The target is 6-carboxy-5,6,7,8-tetrahydropterin synthase, an enzyme of queuosine biosynthesis. The site considered here consists mostly of beta strands, with neighboring loops and a stretch of helix.

Target sequence: MFRITKEFHFSASHQLKDLPADHQCARLHGHNYIVEVELAGEELNEHGFVRDYHELAPLKRYIDDSFDHRHLNDVLGHDMVTAERLAKHFYDWCKERLPETSAVRVSETAKTWAEYRPAVQP

The starting minibinder has 64 residues: GKYELVNAYYEEIDGEKWVVVVLRDKDGDKLRVYVKNDSDFTVIVKENVIIIIFEDGTIVTIPN

A model of the two together, with the target as the first chain:
Amino acid sequence: MFRITKEFHFSASHQLKDLPADHQCARLHGHNYIVEVELAGEELNEHGFVRDYHELAPLKRYIDDSFDHRHLNDVLGHDMVTAERLAKHFYDWCKERLPETSAVRVSETAKTWAEYRPAVQP
Amino acid sequence: GKYELVNAYYEEIDGEKWVVVVLRDKDGDKLRVYVKNDSDFTVIVKENVIIIIFEDGTIVTIPN
Repeated sequence: MFRITKEFHFSASHQLKDLPADHQCARLHGHNYIVEVELAGEELNEHGFVRDYHELAPLKRYIDDSFDHRHLNDVLGHDMVTAERLAKHFYDWCKERLPETSAVRVSETAKTWAEYRPAVQP
Repeated sequence: GKYELVNAYYEEIDGEKWVVVVLRDKDGDKLRVYVKNDSDFTVIVKENVIIIIFEDGTIVTIPN
């Protein structure tokens, strides 16, 4: 049984438009985001080689090209780009490409995390 | 290599002992490798590979 996590960083703005107008997160603001992808499986090969985490280079390019220094409402076409929504977005992206994807976590503050971990794998 | 060794330690997860090896890439971003094993271990960092060797004979190889 193995587990691997990899961190990625980007900076972006968002506005949580469905919150009351006097809520501070309803204003345009930004965060230094951390995205942590978790891969998990039951087997290592006979030599213990863990191959699939190398396939995370495309995720770094995706983040750098599409998320970093961007406005997330425009990136995702959504009025409520919460850390939870980002976690699910990156989970879906990774799961399609890396079947061992077990969870994605997103932090806006480096101290608190929103995690997407599906209870039942399809 | 792509990674620098930051730390290696034991962690208990759900009552089981795991070895955690923390690596950092050139961007400063961390990669953590968790191996369920309670035996003594050594981490070897080479130019193209990082190797975790456990006293129970388990060998984990991480491309570097």

All structures and binding effects here are computed rather than measured. Each design is compared with the parent sequence, meaning the best one so far. Residues belong to the binder unless marked as the target's.

## Design 1: L31E

Leu31, on the binder's third strand, rests against target Ile4, Lys6 and Tyr53. Will L31E let the binder engage the target more strongly?

Prediction: No, less strongly. No reliable binding arrangement emerges. Even with a lysine nearby, burying a carboxylate in this largely nonpolar patch is probably costly.

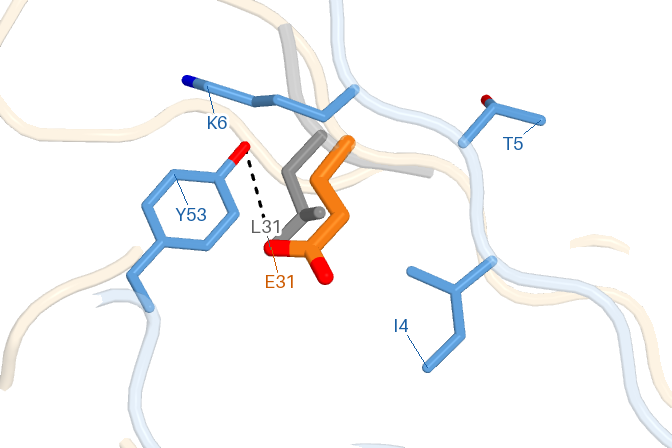
L31E, with the old side chain in gray, the new one in orange, and target Ile4, Thr5, Lys6 and Tyr53 in blue. Throughout, dashed lines are the polar contacts of just the one model drawn; the description keeps to bonds found in a majority of the models.

## Design 2: D27I/L31H

Asp27, in a loop, forms a salt bridge with target Lys60, while Leu31 touches target Ile4, Lys6 and Tyr53. Is D27I/L31H worse at binding than the parent sequence?

Prediction: Yes, far worse. The binder cannot be placed with confidence. Losing the charge pair and making position 31 more polar could both contribute.

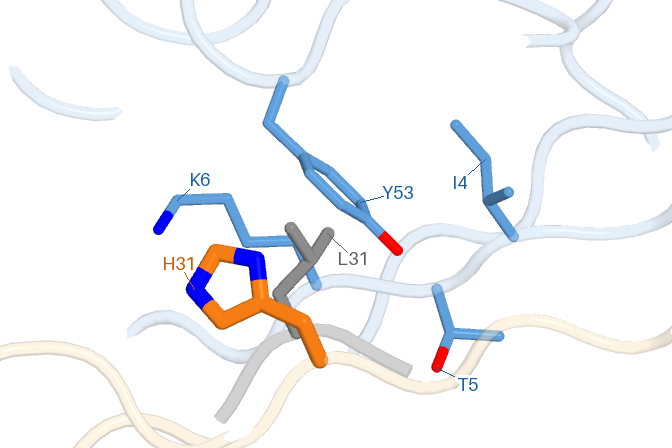
L31H beside target Ile4, Thr5, Lys6 and Tyr53.

## Design 3: L31Q

Glutamine puts a neutral amide where Leu31 meets target Ile4, Lys6 and Tyr53. What is the expected outcome of L31Q?

Prediction: Probably diminished binding. The placement is again uncertain. Since neutral and charged replacements both fare poorly, this patch seems to need a hydrophobic partner.

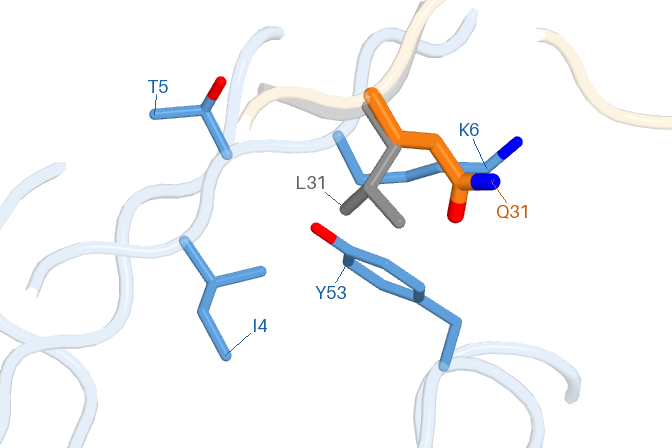
L31Q beside target Ile4, Thr5, Lys6 and Tyr53.

## Design 4: K30H

Lys30, on the third strand, pairs its backbone with that of target Glu7. Will K30H strengthen binding?

Prediction: Yes, it binds more strongly. His30 keeps the pairing, adds hydrogen bonds to target Glu7 and lies against it, while Asp29 gains contact with target Phe8. The ring's ability to both pack and hydrogen-bond may explain the gain. K30H joins the parent sequence.

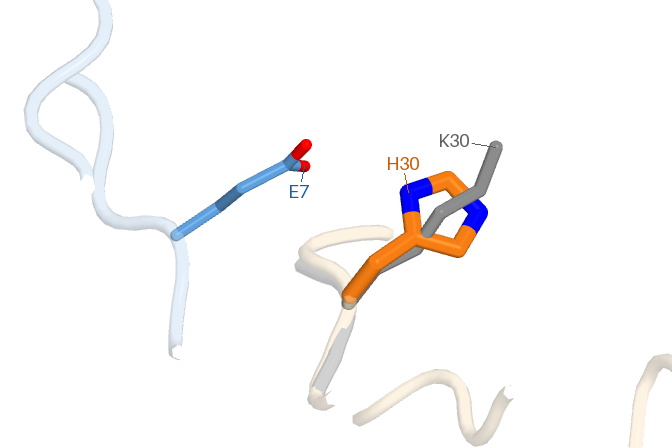
K30H next to target Glu7.

## Design 5: D29W

Asp29 sits against target Glu7, Phe8 and His9, hydrogen-bonding to the histidine despite the glutamate's like charge. Is D29W a poorer binder than the parent sequence?

Prediction: Yes, much poorer. No dependable complex appears. Tryptophan removes the charge repulsion, but probably cannot reproduce aspartate's compact, polar fit.

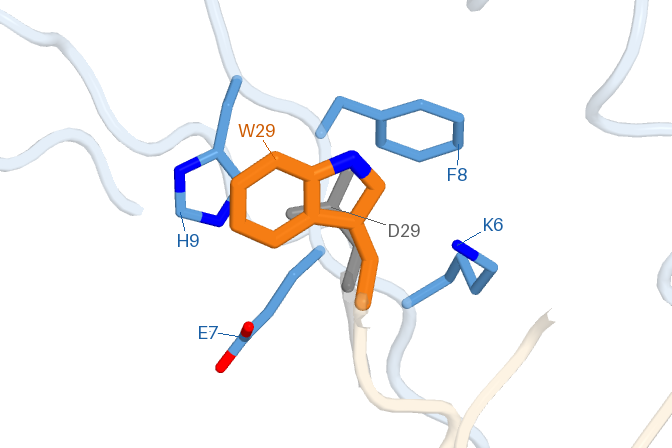
D29W with target Lys6, Glu7, Phe8 and His9.

## Design 6: W18I

Trp18, on the second strand, covers target Met1 and Phe2. What should we expect from W18I?

Prediction: Probably weaker binding. Ile18 makes no lasting contact, and Lys36 loses its packing against target Met1. Isoleucine is hydrophobic too, but apparently lacks the reach of the broad indole ring.

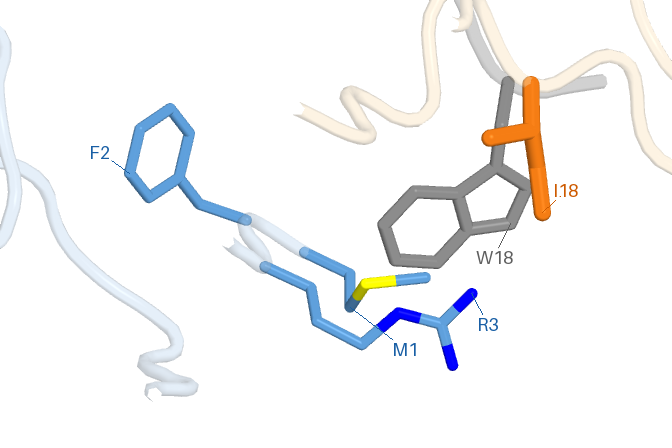
W18I near target Met1, Phe2 and Arg3.

## Design 7: D25N/D27T

Asp25, on the second strand, forms a salt bridge with target Lys6, as Asp27 does with target Lys60. Will D25N/D27T give a firmer hold?

Prediction: No, a far weaker one. The binder's position becomes uncertain. Neutral side chains cannot form either bridge, which suggests that charge pairing matters here, though the two contributions are not separated.

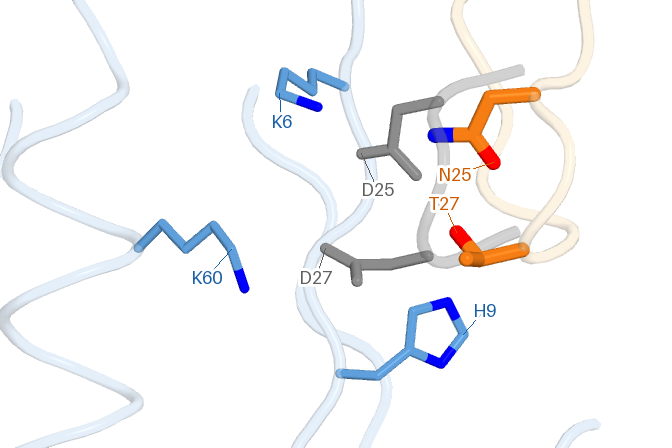
D25N and D27T with target Lys6, His9 and Lys60.

## Design 8: D29R/T58Y

Asp29 hydrogen-bonds to target His9 near target Glu7, while Thr58, on the sixth strand, has no consistent partner. Does D29R/T58Y bind worse than the parent sequence?

Prediction: Yes, worse. The binder docks differently, with neither new residue in steady contact. Arginine might have attracted the glutamate, but no such pair forms. Either replacement could be responsible.

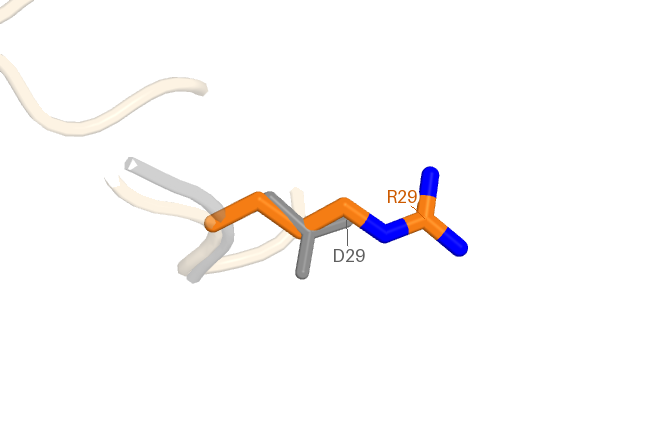
D29R, with the old binder laid onto the new pose and no target residue close enough to draw.

## Design 9: P63M

Pro63, on the sixth strand, leans on target Phe49 and Tyr53. What is the expected effect of P63M?

Prediction: Probably improved binding. Met63 makes backbone hydrogen bonds with target Arg51 and Tyr53 and touches target Asp52. Ile59 and Thr61 gain backbone bonds to target Phe49, and Thr61 meets target Val50. Proline lacks an amide hydrogen and restricts the backbone, so removing it probably lets the strands zip together. P63M is carried forward.

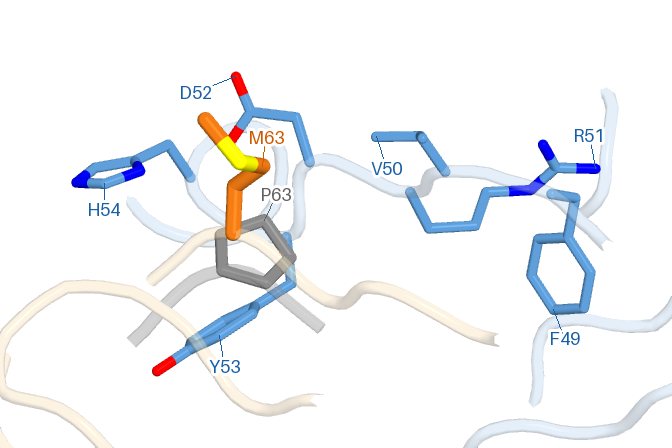
P63M alongside target Phe49 through His54.

## Design 10: W18E/M63W

Trp18 contacts target Met1 and Phe2, and Met63 pairs with target Arg51 and Tyr53. Will W18E/M63W engage the target more strongly?

Prediction: No, far less strongly. The binder shifts, and neither new residue stays in touch with the target. Glutamate probably suits the nonpolar patch poorly, and tryptophan may be too bulky at position 63.

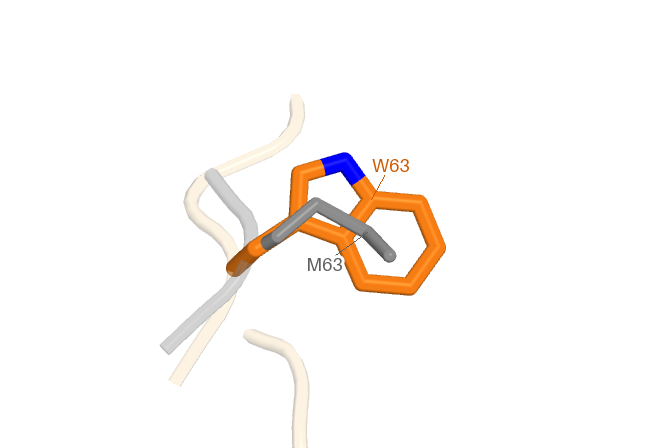
M63W, with the old binder overlaid on the new pose and no target residue within drawing range.

## Design 11: D29K/R32K

Asp29 bonds to target His9. Arg32 pairs with the backbone of target Thr5 and forms salt bridges to target Glu7 and Glu36. Is D29K/R32K worse than the parent sequence?

Prediction: Yes, by a wide margin. The binder sits differently, and neither lysine finds a regular partner. Positive charge alone seems insufficient beside these glutamates.

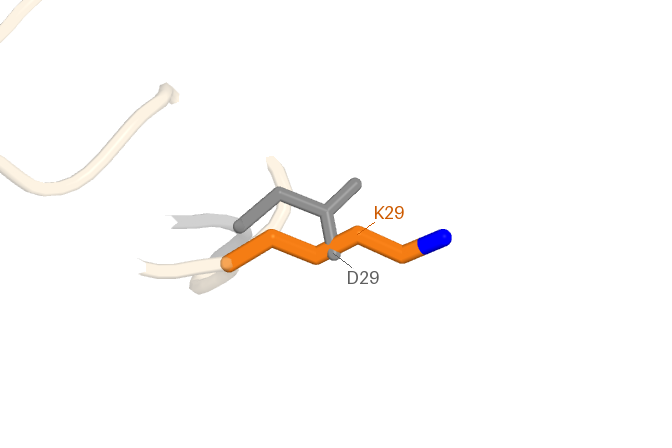
D29K, with the old binder superimposed on the new pose and no target residue near enough to show.

## Design 12: R32K/V60R

Arg32 bridges target Glu7 and Glu36, while Val60, on the sixth strand, touches target Phe49. What outcome is expected for R32K/V60R?

Prediction: Probably greatly diminished binding. No convincing arrangement is found. Lysine may not span two carboxylates as arginine's forked tip can, and a charge at position 60 may spoil nonpolar packing. Neither replacement is tested alone.

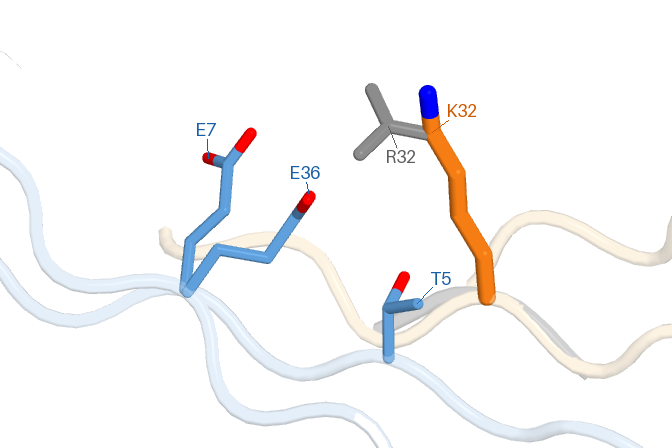
R32K with target Thr5, Glu7 and Glu36.

## Design 13: Y3L/I59M

Tyr3, in a loop, touches target Lys6 and Tyr53, and Ile59 pairs with the backbone of target Phe49. Will Y3L/I59M tighten binding?

Prediction: Yes, it binds more tightly. Leu3 retains only the contact with target Tyr53, Met59 keeps the backbone bond, and Leu31 picks up packing against target Ile4. The fit may be subtly better, but the contacts do not reveal which replacement helps. Both enter the parent sequence.

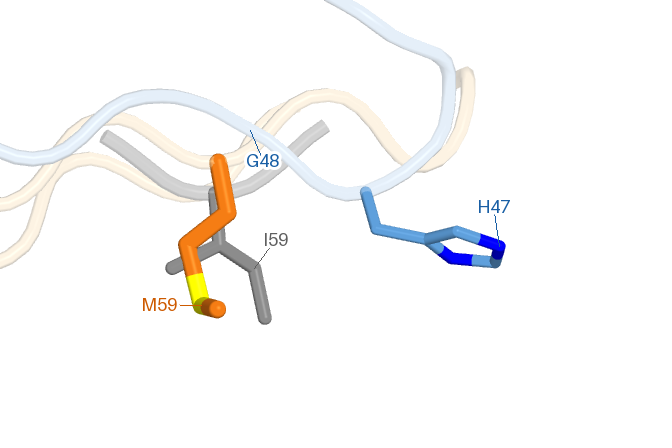
I59M near target His47 and Gly48.

## Design 14: L3G

Leu3 lies against target Tyr53. Is L3G worse at binding than the parent sequence?

Prediction: Yes, it is worse. Gly3 only grazes the tyrosine, and Thr61 loses contact with target Val50. Glycine offers no side chain to cover the ring and may also loosen the loop.

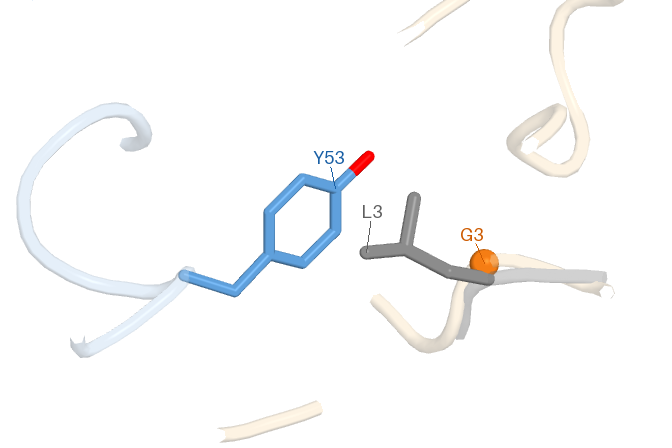
L3G beside target Tyr53.

## Design 15: H30K/M59I

His30 engages target Glu7, and Met59 pairs with target Phe49. What is expected when H30K/M59I restores both starting residues?

Prediction: Probably reduced binding. Lys30 keeps its backbone bonds and packing but lacks histidine's side-chain hydrogen bond. Ile59 merely brushes target Gly48 and Phe49, and Met63 loses contact with target Val50. This fits the earlier benefit of His30, though position 59 may contribute.

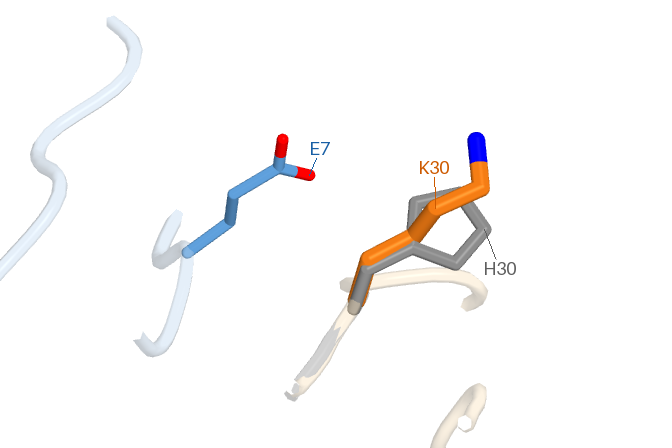
H30K next to target Glu7.

## Design 16: D29I/H30L

Asp29 and His30 hydrogen-bond to target His9 and Glu7, respectively. Will D29I/H30L grip the target more strongly?

Prediction: No, much less strongly. The complex has no trustworthy arrangement. Hydrocarbon side chains cannot supply those bonds, a likely handicap along this polar stretch.

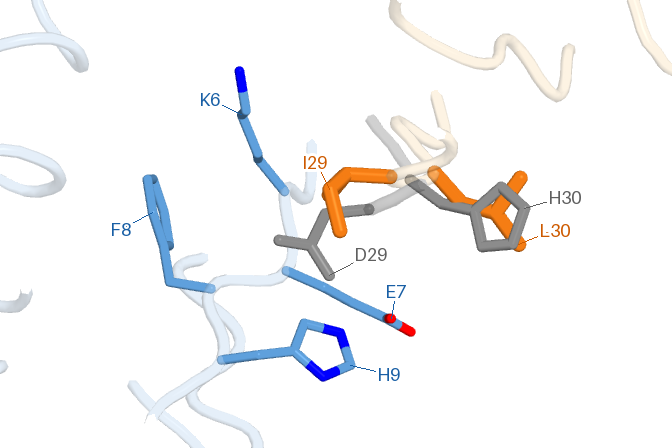
D29I and H30L with target Lys6, Glu7, Phe8 and His9.

## Design 17: K36L

Lys36, on the third strand, rests on target Met1 and bonds to its backbone. Is K36L worse than the parent sequence?

Prediction: No, it is about equivalent. Leu36 preserves both interactions, suggesting that lysine's charge matters little here. The parent sequence keeps Lys36.

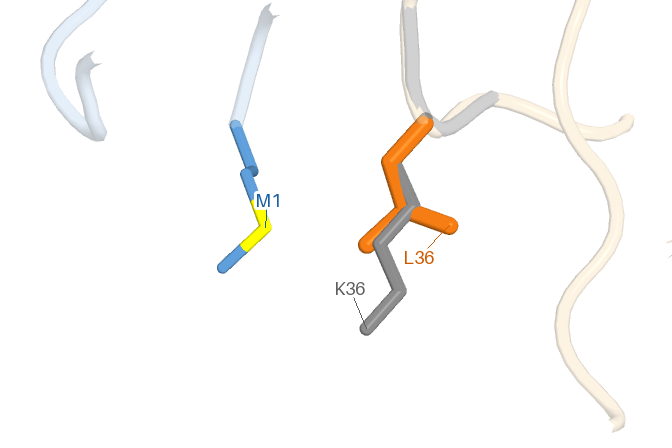
K36L beside target Met1.

## Design 18: M63P

Met63 pairs with target Arg51 and Tyr53 and touches target Val50 and Asp52. What should M63P do to binding?

Prediction: Probably weaken it. Pro63 contacts target Phe49 and Asp52 but loses both backbone bonds. Met59 and Thr61 lose theirs to target Phe49, and Val33 parts from target Ile4. Proline apparently disrupts pairing well beyond its own position.

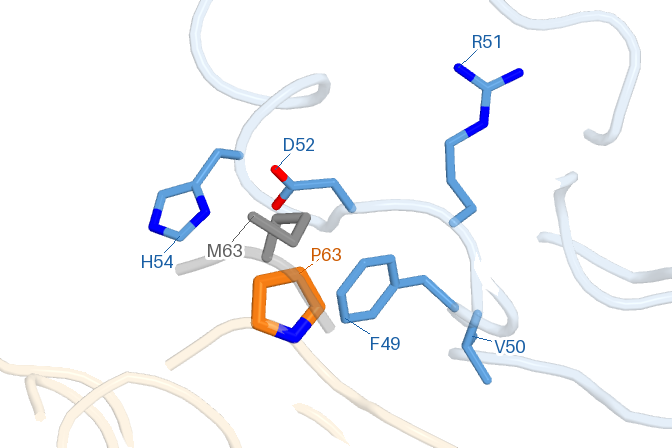
M63P with target Phe49, Val50, Arg51, Asp52 and His54.

## Design 19: D29K

Asp29 bonds to target His9, close to the negative charge of target Glu7. Will D29K alone make binding stronger?

Prediction: No, far weaker. The binder adopts another pose, leaving Lys29 without a stable contact. Aspartate's small size and hydrogen bond seem to outweigh the nearby repulsion, consistent with every replacement tried here.

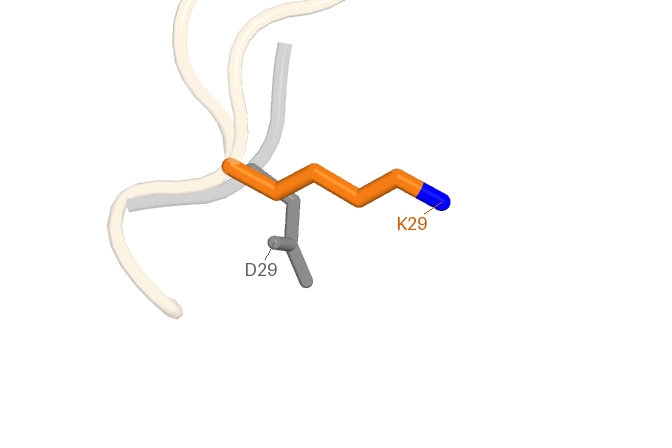
D29K, with the old binder laid over the new pose and no target residue close enough to show.

## What the target wants

The best sequence is design 13, carrying Y3L/K30H/I59M/P63M: GKLELVNAYYEEIDGEKWVVVVLRDKDGDHLRVYVKNDSDFTVIVKENVIIIIFEDGTMVTIMN

It is predicted to bind far better than the start, with a confidently modelled interface.

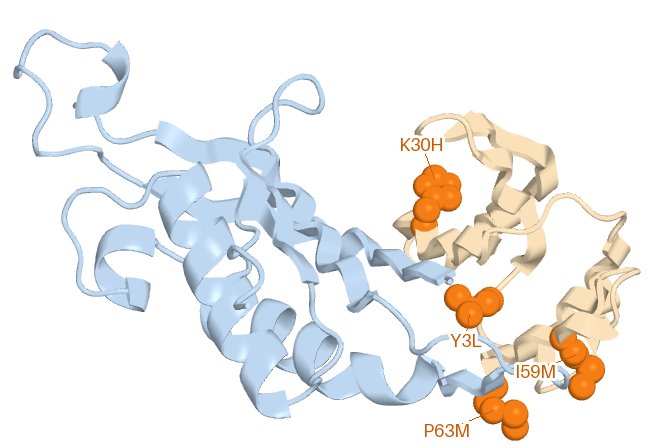
The final complex, with the target pale blue, the binder pale orange and side chains that differ from the start as orange spheres.

The predictions favor backbone pairing along two stretches: the binder's third strand with target Met1 through Glu7, and its sixth with target Phe49 through Tyr53. Methionine at position 63 supports the second pairing where proline hinders it.

For nonpolar packing, they favor leucine at 31, the large ring of Trp18, and a side chain such as leucine at 3. Position 36 accepts lysine or leucine, while the benefit of Met59 alone remains unresolved.

At the polar end, they favor Asp29 and His30 for hydrogen bonds. The salt bridges of Asp25, Asp27 and Arg32 also look worth keeping, although that evidence comes from combined replacements. The choices to avoid are polar residues at 31, glycine at 3, a smaller side chain at 18, proline at 63, and hydrophobic or positive residues at 29.